A phenylalanine, set on a helix beside an aspartate, is the most distinctive residue of this site on the SMI1/KNR4 family protein from Roseovarius indicus. The binder is a nanobody, numbered sequentially along its chain. All structures here are computed, and each outcome reflects how a model rates the interface, with nothing measured.

Target sequence: MTLSRKQLKRVFLDPDAFNNDSLLAIESLLGRRLNDETIEFLRDFNGSEAEFEYSFDLEPGTASSLCRFYSVQDIMKHFDFEVSVAGHTLPIADDGCGNFVYVNPDEGFAVYFQDNDEPRPDLKLAETIGGFLAKLECREYEIPEEILKAAKVTINPDAEKNTSEWRARWRKKLH

Starting nanobody: EVQLVESGGGLVQAGGSLRLSCVASGIALSSTRLAWYRQPPGNERDWVATIGNENMNYADSVKGRFTVSRDNAKNTLYLQMNSLEPEDTATYYCWDVTNMIWGQGTLVTVSS

A model of the two together, with the target as the first chain:
Amino acid sequence: MTLSRKQLKRVFLDPDAFNNDSLLAIESLLGRRLNDETIEFLRDFNGSEAEFEYSFDLEPGTASSLCRFYSVQDIMKHFDFEVSVAGHTLPIADDGCGNFVYVNPDEGFAVYFQDNDEPRPDLKLAETIGGFLAKLECREYEIPEEILKAAKVTINPDAEKNTSEWRARWRKKLH
Amino acid sequence: EVQLVESGGGLVQAGGSLRLSCVASGIALSSTRLAWYRQPPGNERDWVATIGNENMNYADSVKGRFTVSRDNAKNTLYLQMNSLEPEDTATYYCWDVTNMIWGQGTLVTVSS
């Protein structure tokens, strides 16, 4: 099953702080301005981690997965070590097997997968970060039912309070 | 403690040149990535140039006119600014990208 962006923010926990200095650091290393969607992604998800793996399709019959998004420090380390994704592209995650997911500002901020073990062109996963996030799949039994129900319910004036309560209960189930 | 101190700013006529310096202490410049930013009066900070291990990148507005370099023995980052225009008027900042540390800035004023 797939999750909405609001649901993803509740399962990818503890993103790092993201301020203007963090943004300037990334842009100066990248040599490109980031668009608003990429800035919001970094604010919401940089350094965040989920308990379970989230899968995404590559070619037919082939998939990869992630459970964590790179922090600003992880991104900066990629630029320091000139990994095979390095240069004018922004790495956002890896699959734990030496392969990377990255955003390409020069390709309309589309999202790509680089398989470091295969000499082939990088695979486009989505046209946007939002499109990539919408393709992340997990097994329904891995997500607390309260989180699933909250995403399907109409707007509630106390939504912020209810979300905080559900997040606390969710963390208890995980530990 | 890492500190960055810029100098070399001043008043110059259009078409003139200036060389800015950024002296680092508390860190070796060979171990970090560095950038120049500028803040025109009343505006936000704009990226000017970045120098890494083996490459240098420049904003389109300064390519061909500005050159970034460093002298590791003096622990100093340089910005050579040629063919200056009034639009280059700004406070120029040295930025340690890795540690996210700003210098105090040095003012460059280009008169027409």

At the outset, the nanobody's framework and CDR3 lie along the target helix running through Asp21, Leu24, Ala25, Ser28 and Leu29, while CDR1 reaches Phe79 and Asp80 on another helix. Each design makes one swap in the parent, the best nanobody so far.

Problem: The binder's Thr50, in CDR2, hydrogen-bonds to the backbone of target Ser28. Would T50S hurt the predicted grip?

Solution: Yes, it is predicted to weaken binding, and the parent stays. The model cannot place this nanobody reliably. Serine keeps the hydroxyl, so threonine's methyl may help by filling space or orienting that group.

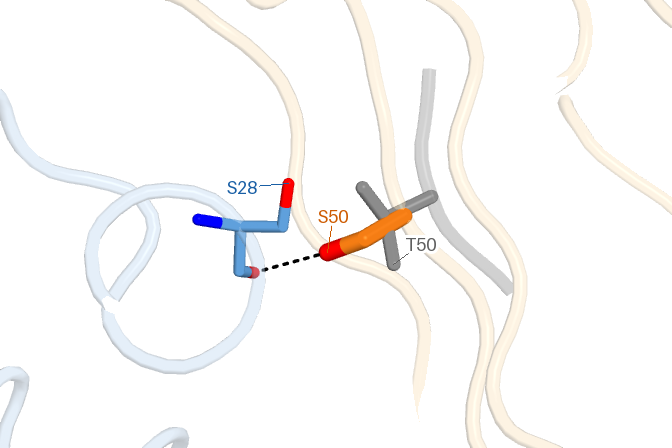
T50S beside target Ser28, with the old side chain gray, the new one orange and target residues blue. These views use one predicted model apiece and draw its polar contacts as dashes; the text follows the consensus of the predictions, so the two can differ.

Problem: The binder's Asn57, in CDR2, has no lasting contact with the target. Is weaker binding predicted with N57K?

Solution: No, better binding is predicted, and this design becomes the parent. Lys57 hydrogen-bonds to the backbone of target Leu29 and Gly87 and rests against Phe81 and Gly87. Its length probably brings the amine to carbonyls that asparagine cannot reach.

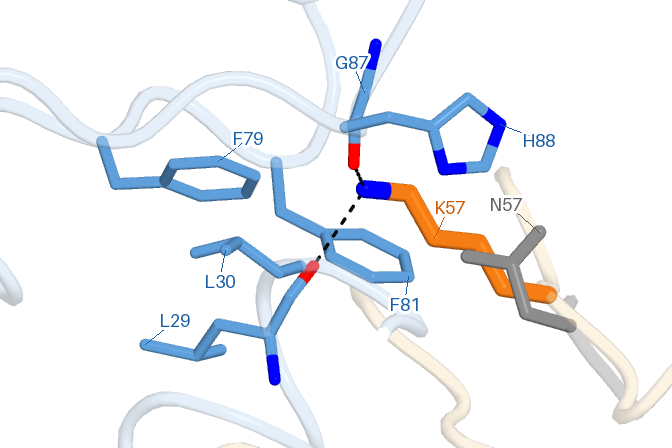
N57K with target Leu29, Phe81 and Gly87.

Problem: The binder's Gly52, in CDR2, only grazes target Phe81 and Glu82. Is G52I a predicted improvement or a regression?

Solution: A predicted improvement, and the new parent. Ile52 settles against target Leu29 and Phe79, plausibly filling a hydrophobic gap. Its neighbors adjust: the binder's Asn55 and Lys57 engage Val85, Lys57 stops packing against Gly87, and binder Arg33 trades its bond to the Phe79 backbone for contact with Met76.

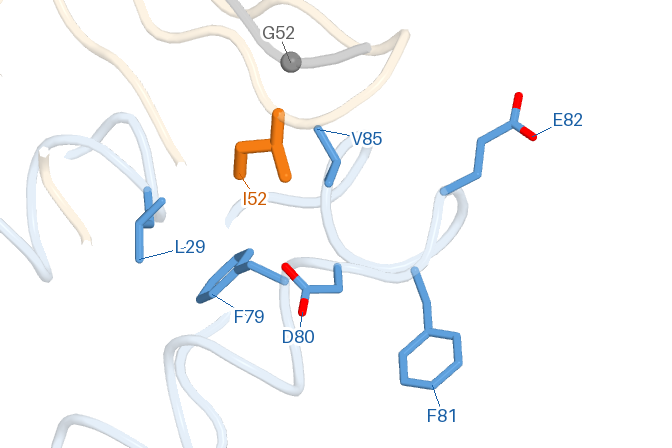
G52I with target Leu29, Phe79 and Val85.

Problem: The binder's Ile52 now leans on target Leu29 and Phe79. True or false: I52M would favor binding in the model.

Solution: False; it is predicted to disfavor binding. Methionine touches the same residues, but the binder's Asn55 and Lys57 lose target Val85. A flexible, unbranched chain may support CDR2 less well, and Ile52 stays.

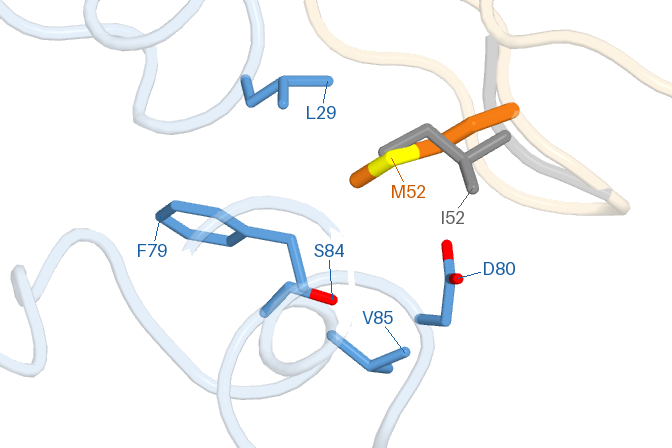
I52M with target Leu29, Phe79 and Val85.

Problem: The binder's Arg33, in CDR1, touches target Leu29 and Met76, bonds to the Met76 backbone and forms a salt bridge with Asp80. Is R33V expected to enhance or reduce affinity?

Solution: It is expected to do neither, so the parent stands. Valine keeps only Leu29, and CDR3 contacts shift a little. Arginine's polar bonds may barely repay the cost of taking its charge out of water.

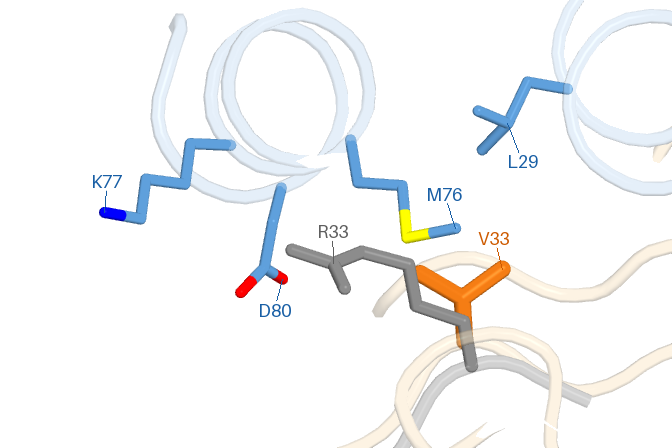
R33V with target Leu29, Met76 and Asp80.

Problem: The binder's Thr50 rests against target Ser28 and bonds to its backbone. Is the modelled interaction likely to be reinforced by T50A?

Solution: No, it is likely to be severely undermined, and threonine stays. No dependable binding arrangement emerges. Alanine lacks the hydroxyl as well as the branch, which suggests that both matter.

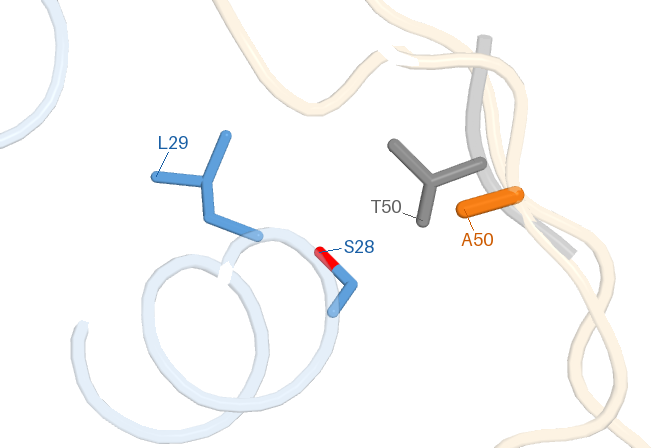
T50A with target Ser28 and Leu29.

Problem: The binder's Met100, in CDR3, lies against target Asp21 and Ser22. Would M100K loosen the predicted hold?

Solution: Yes, predicted binding falls sharply, and the swap is dropped. The model settles on no clear complex, leaving the cause uncertain. Despite the nearby aspartate, this spot may be too enclosed for a charge.

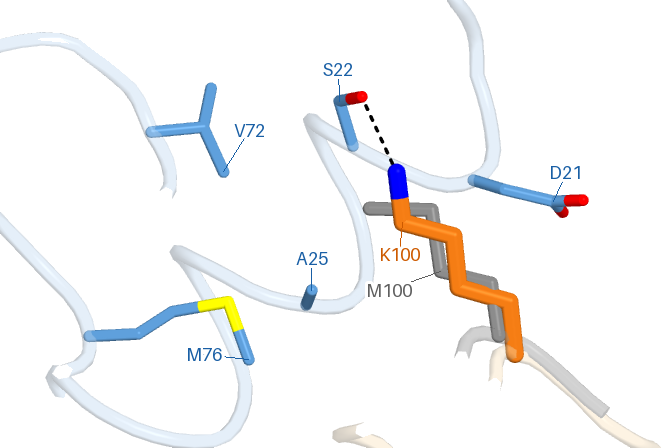
M100K with target Asp21, Ser22 and Met76.

Problem: The binder's Ile52 covers target Leu29 and Phe79. Is the I52T variant predicted to bind less well than the parent?

Solution: Yes, weaker binding is predicted, so isoleucine remains. Threonine merely brushes Leu29, Phe79 and Asp80. Though similarly branched, it is probably too short and polar for this patch.

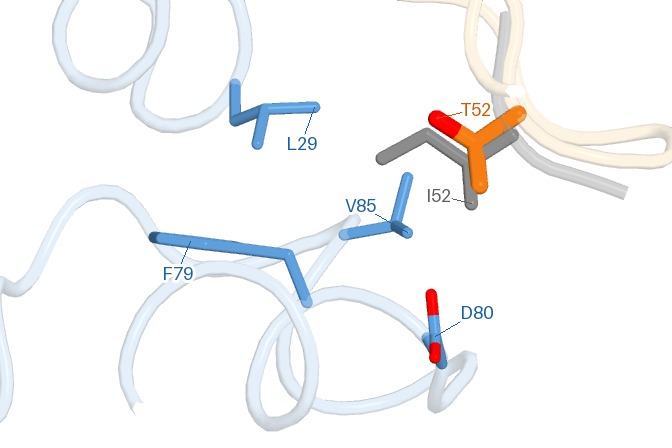
I52T with target Leu29, Phe79 and Asp80.

Problem: The binder's Arg33 spans target Leu29, Met76 and Asp80. For predicted binding, is R33W a step forward or back?

Solution: A step back in the model, and it is discarded. Tryptophan spreads over Leu29, Met76, Phe79 and Asp80, but the polar bonds go, and the binder's Asn55 and Lys57 lose Val85. The bulky ring may nudge CDR2 away.

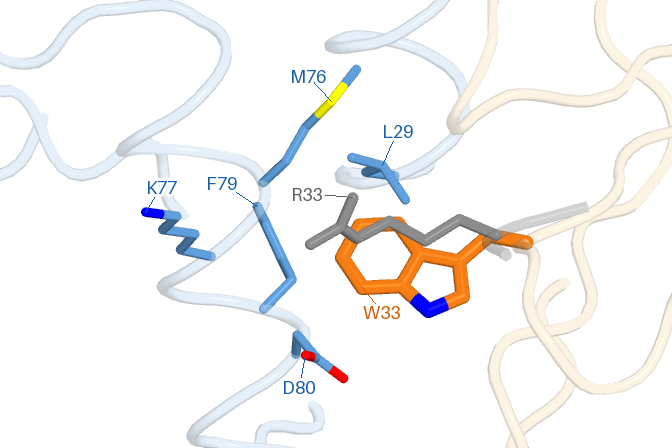
R33W with target Leu29, Met76, Phe79 and Asp80.

Problem: The binder's Ile52 sits on target Leu29 and Phe79. True or false: I52F would favor predicted binding.

Solution: False; it is predicted to disfavor binding strongly, and the parent is kept. The ring leaves both residues for Asp80, while binder Arg33 loses Met76 and Thr50 stops packing against Ser28. Phenylalanine seems too large for the gap.

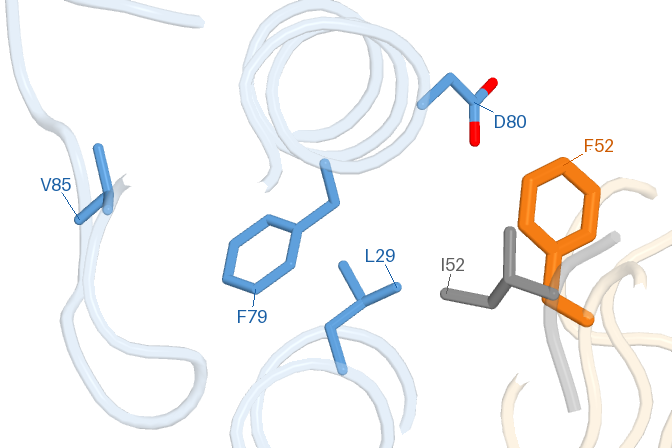
I52F with target Leu29, Phe79 and Asp80.

Problem: The binder's Arg33 still touches target Leu29 and Met76 and pairs with Asp80. Is R33I expected to raise or lower affinity?

Solution: It is expected to raise it, and this design becomes the parent. Isoleucine holds Leu29 and Met76 without the polar bonds, although the binder's Ile52 and Val97 release Leu29 and Met100 releases Ser22. It probably suits this oily surface by reaching farther than valine without tryptophan's bulk.

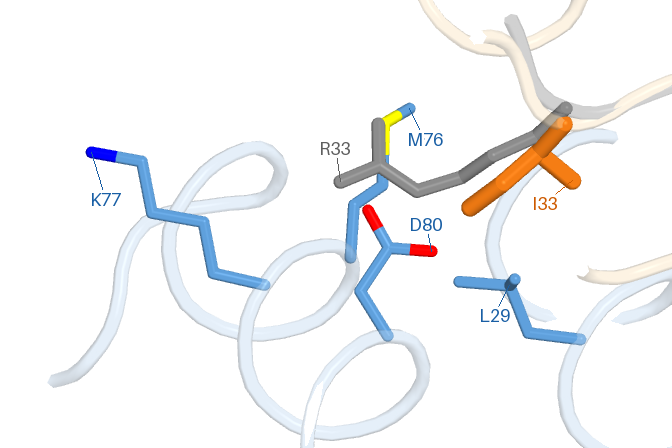
R33I with target Leu29, Met76 and Asp80.

Problem: The binder's Ile33 bridges target Leu29 and Met76. Is I33P likely to strengthen the modelled interaction?

Solution: No, it likely undermines it, so Ile33 stays. Proline reaches only Leu29. The contacts just given up return, but binder Ile52 loses Phe79 and Asn53 loses its bond to the Asp80 backbone. Proline's short, constrained ring may draw this side of the nanobody off that helix.

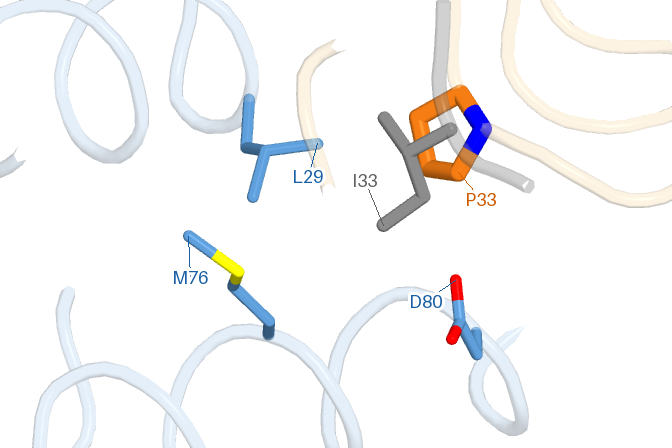
I33P with target Leu29, Met76 and Asp80.

Problem: The binder's Trp95, in CDR3, lies across target Asp21, Leu24 and Ala25. Would W95I hurt the predicted grip?

Solution: Yes, it is predicted to weaken binding greatly, and it is set aside. Isoleucine makes no consistent contact, binder Ile33 loses Met76, and Trp102 loses its bond to Asp21. New contacts with target Ser28 and the target's own Arg33 do not compensate. The broad ring probably seats the nanobody on this helix.

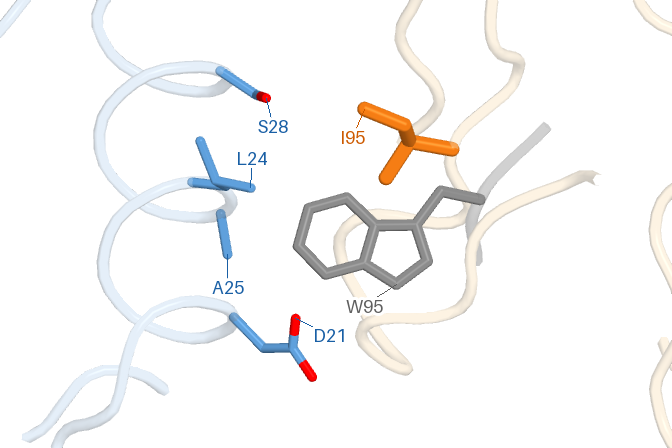
W95I with target Asp21, Leu24, Ala25 and Ser28.

Problem: The binder's Lys57 bonds to the backbone of target Leu29, Val85 and Gly87 and leans on Val85. Is poorer binding expected with K57V?

Solution: Yes, poorer binding is expected, and lysine is retained. Valine just skims target His88, presumably lacking both the reach and the hydrogen-bond donor this position needs.

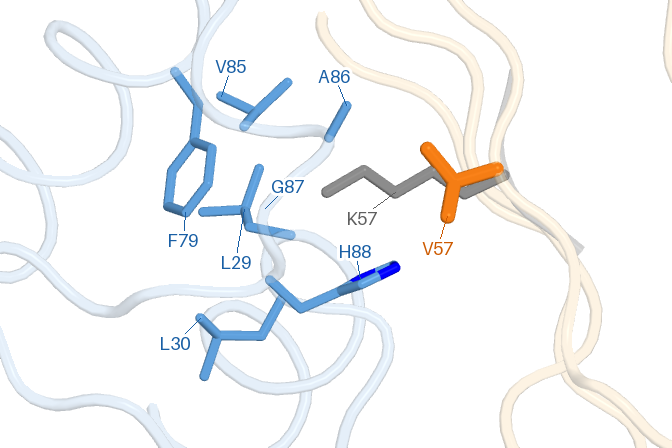
K57V with target Leu29, Val85, Gly87 and His88.

Problem: The binder's Asn55, in CDR2, rests on target Val85. Is N55R a predicted improvement or a regression?

Solution: Neither; it is predicted to perform on par, leaving the parent unchanged. Arginine lightly brushes Phe79, Glu82, Val83 and Val85, and binder Asn53 gains a hydrogen bond to Asp80. The new charge seems to find no firm partner.

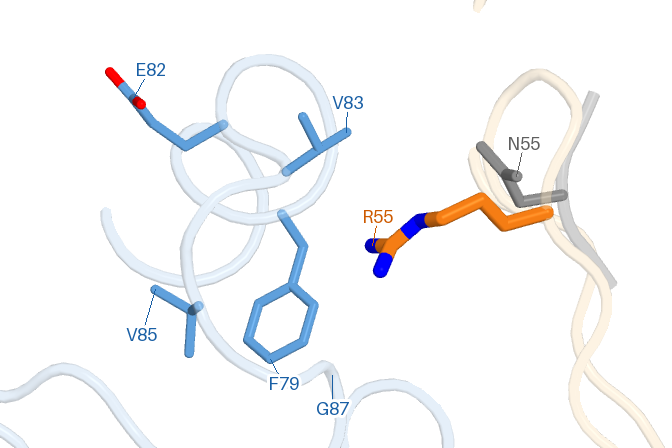
N55R with target Phe79, Glu82, Val83 and Val85.

Problem: The binder's Asn55 again starts against target Val85. True or false: N55V would favor binding in the model.

Solution: False; predicted binding is essentially unaffected, and asparagine stays. Valine touches target Val83 instead, and binder Asn53 again gains the bond to Asp80. Such tolerance suggests a peripheral position.

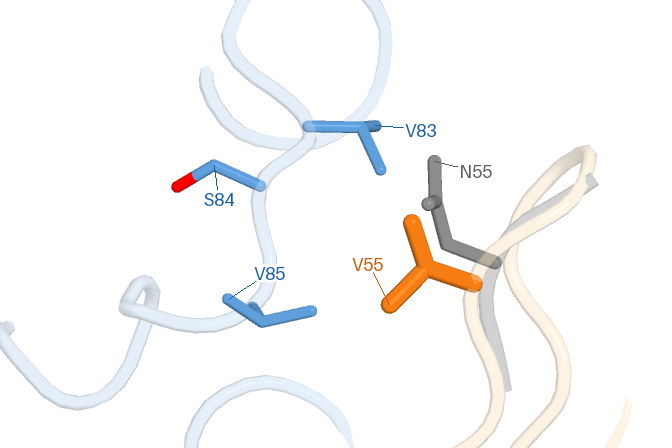
N55V with target Val83 and Val85.

Problem: The binder's Lys57 links the backbone of target Leu29, Val85 and Gly87. Is K57W expected to enhance or reduce affinity?

Solution: Neither is expected, and the parent is kept. Tryptophan bonds to the backbone of Ser28 and Leu29 and lies against Leu29, while binder Asn55 loses Val85. A long side chain with a donor apparently serves here even without a charge.

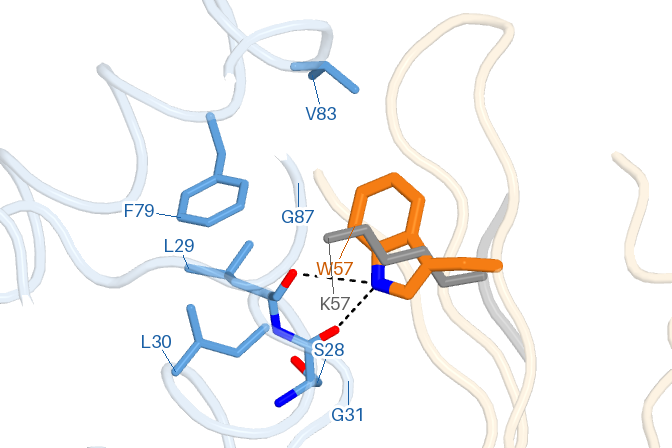
K57W with target Ser28, Leu29 and Gly87.

The best design carries N57K, G52I and R33I, and it is predicted to bind far better than the starting nanobody, with a confidently modelled interface.

Final nanobody: EVQLVESGGGLVQAGGSLRLSCVASGIALSSTILAWYRQPPGNERDWVATIINENMKYADSVKGRFTVSRDNAKNTLYLQMNSLEPEDTATYYCWDVTNMIWGQGTLVTVSS

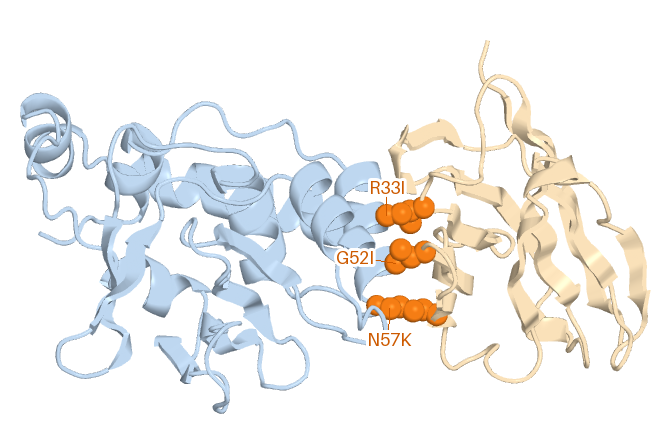
The final complex, with the target pale blue, the binder pale orange and the side chains that differ from the start as orange spheres.

Against this target, the predictions favor medium-sized, branched hydrophobic side chains at binder positions 33 and 52, with isoleucine best at covering target Leu29, Met76 and Phe79. The salt bridge to Asp80 appears dispensable. Position 57 does best with a long donor, lysine or tryptophan, that reaches the target's backbone around Leu29, while position 55 is permissive.

Along the helix from target Asp21 to Ser28, the predictions favor keeping the binder's Thr50, Trp95 and Met100. Its framework residues Tyr37, Trp47 and Trp102 also contact this helix, though none is varied here. The swaps to avoid are those that trim position 50, 57 or 95, put lysine at 100, place a bulky ring at 33 or 52, or use proline at 33 or methionine or threonine at 52.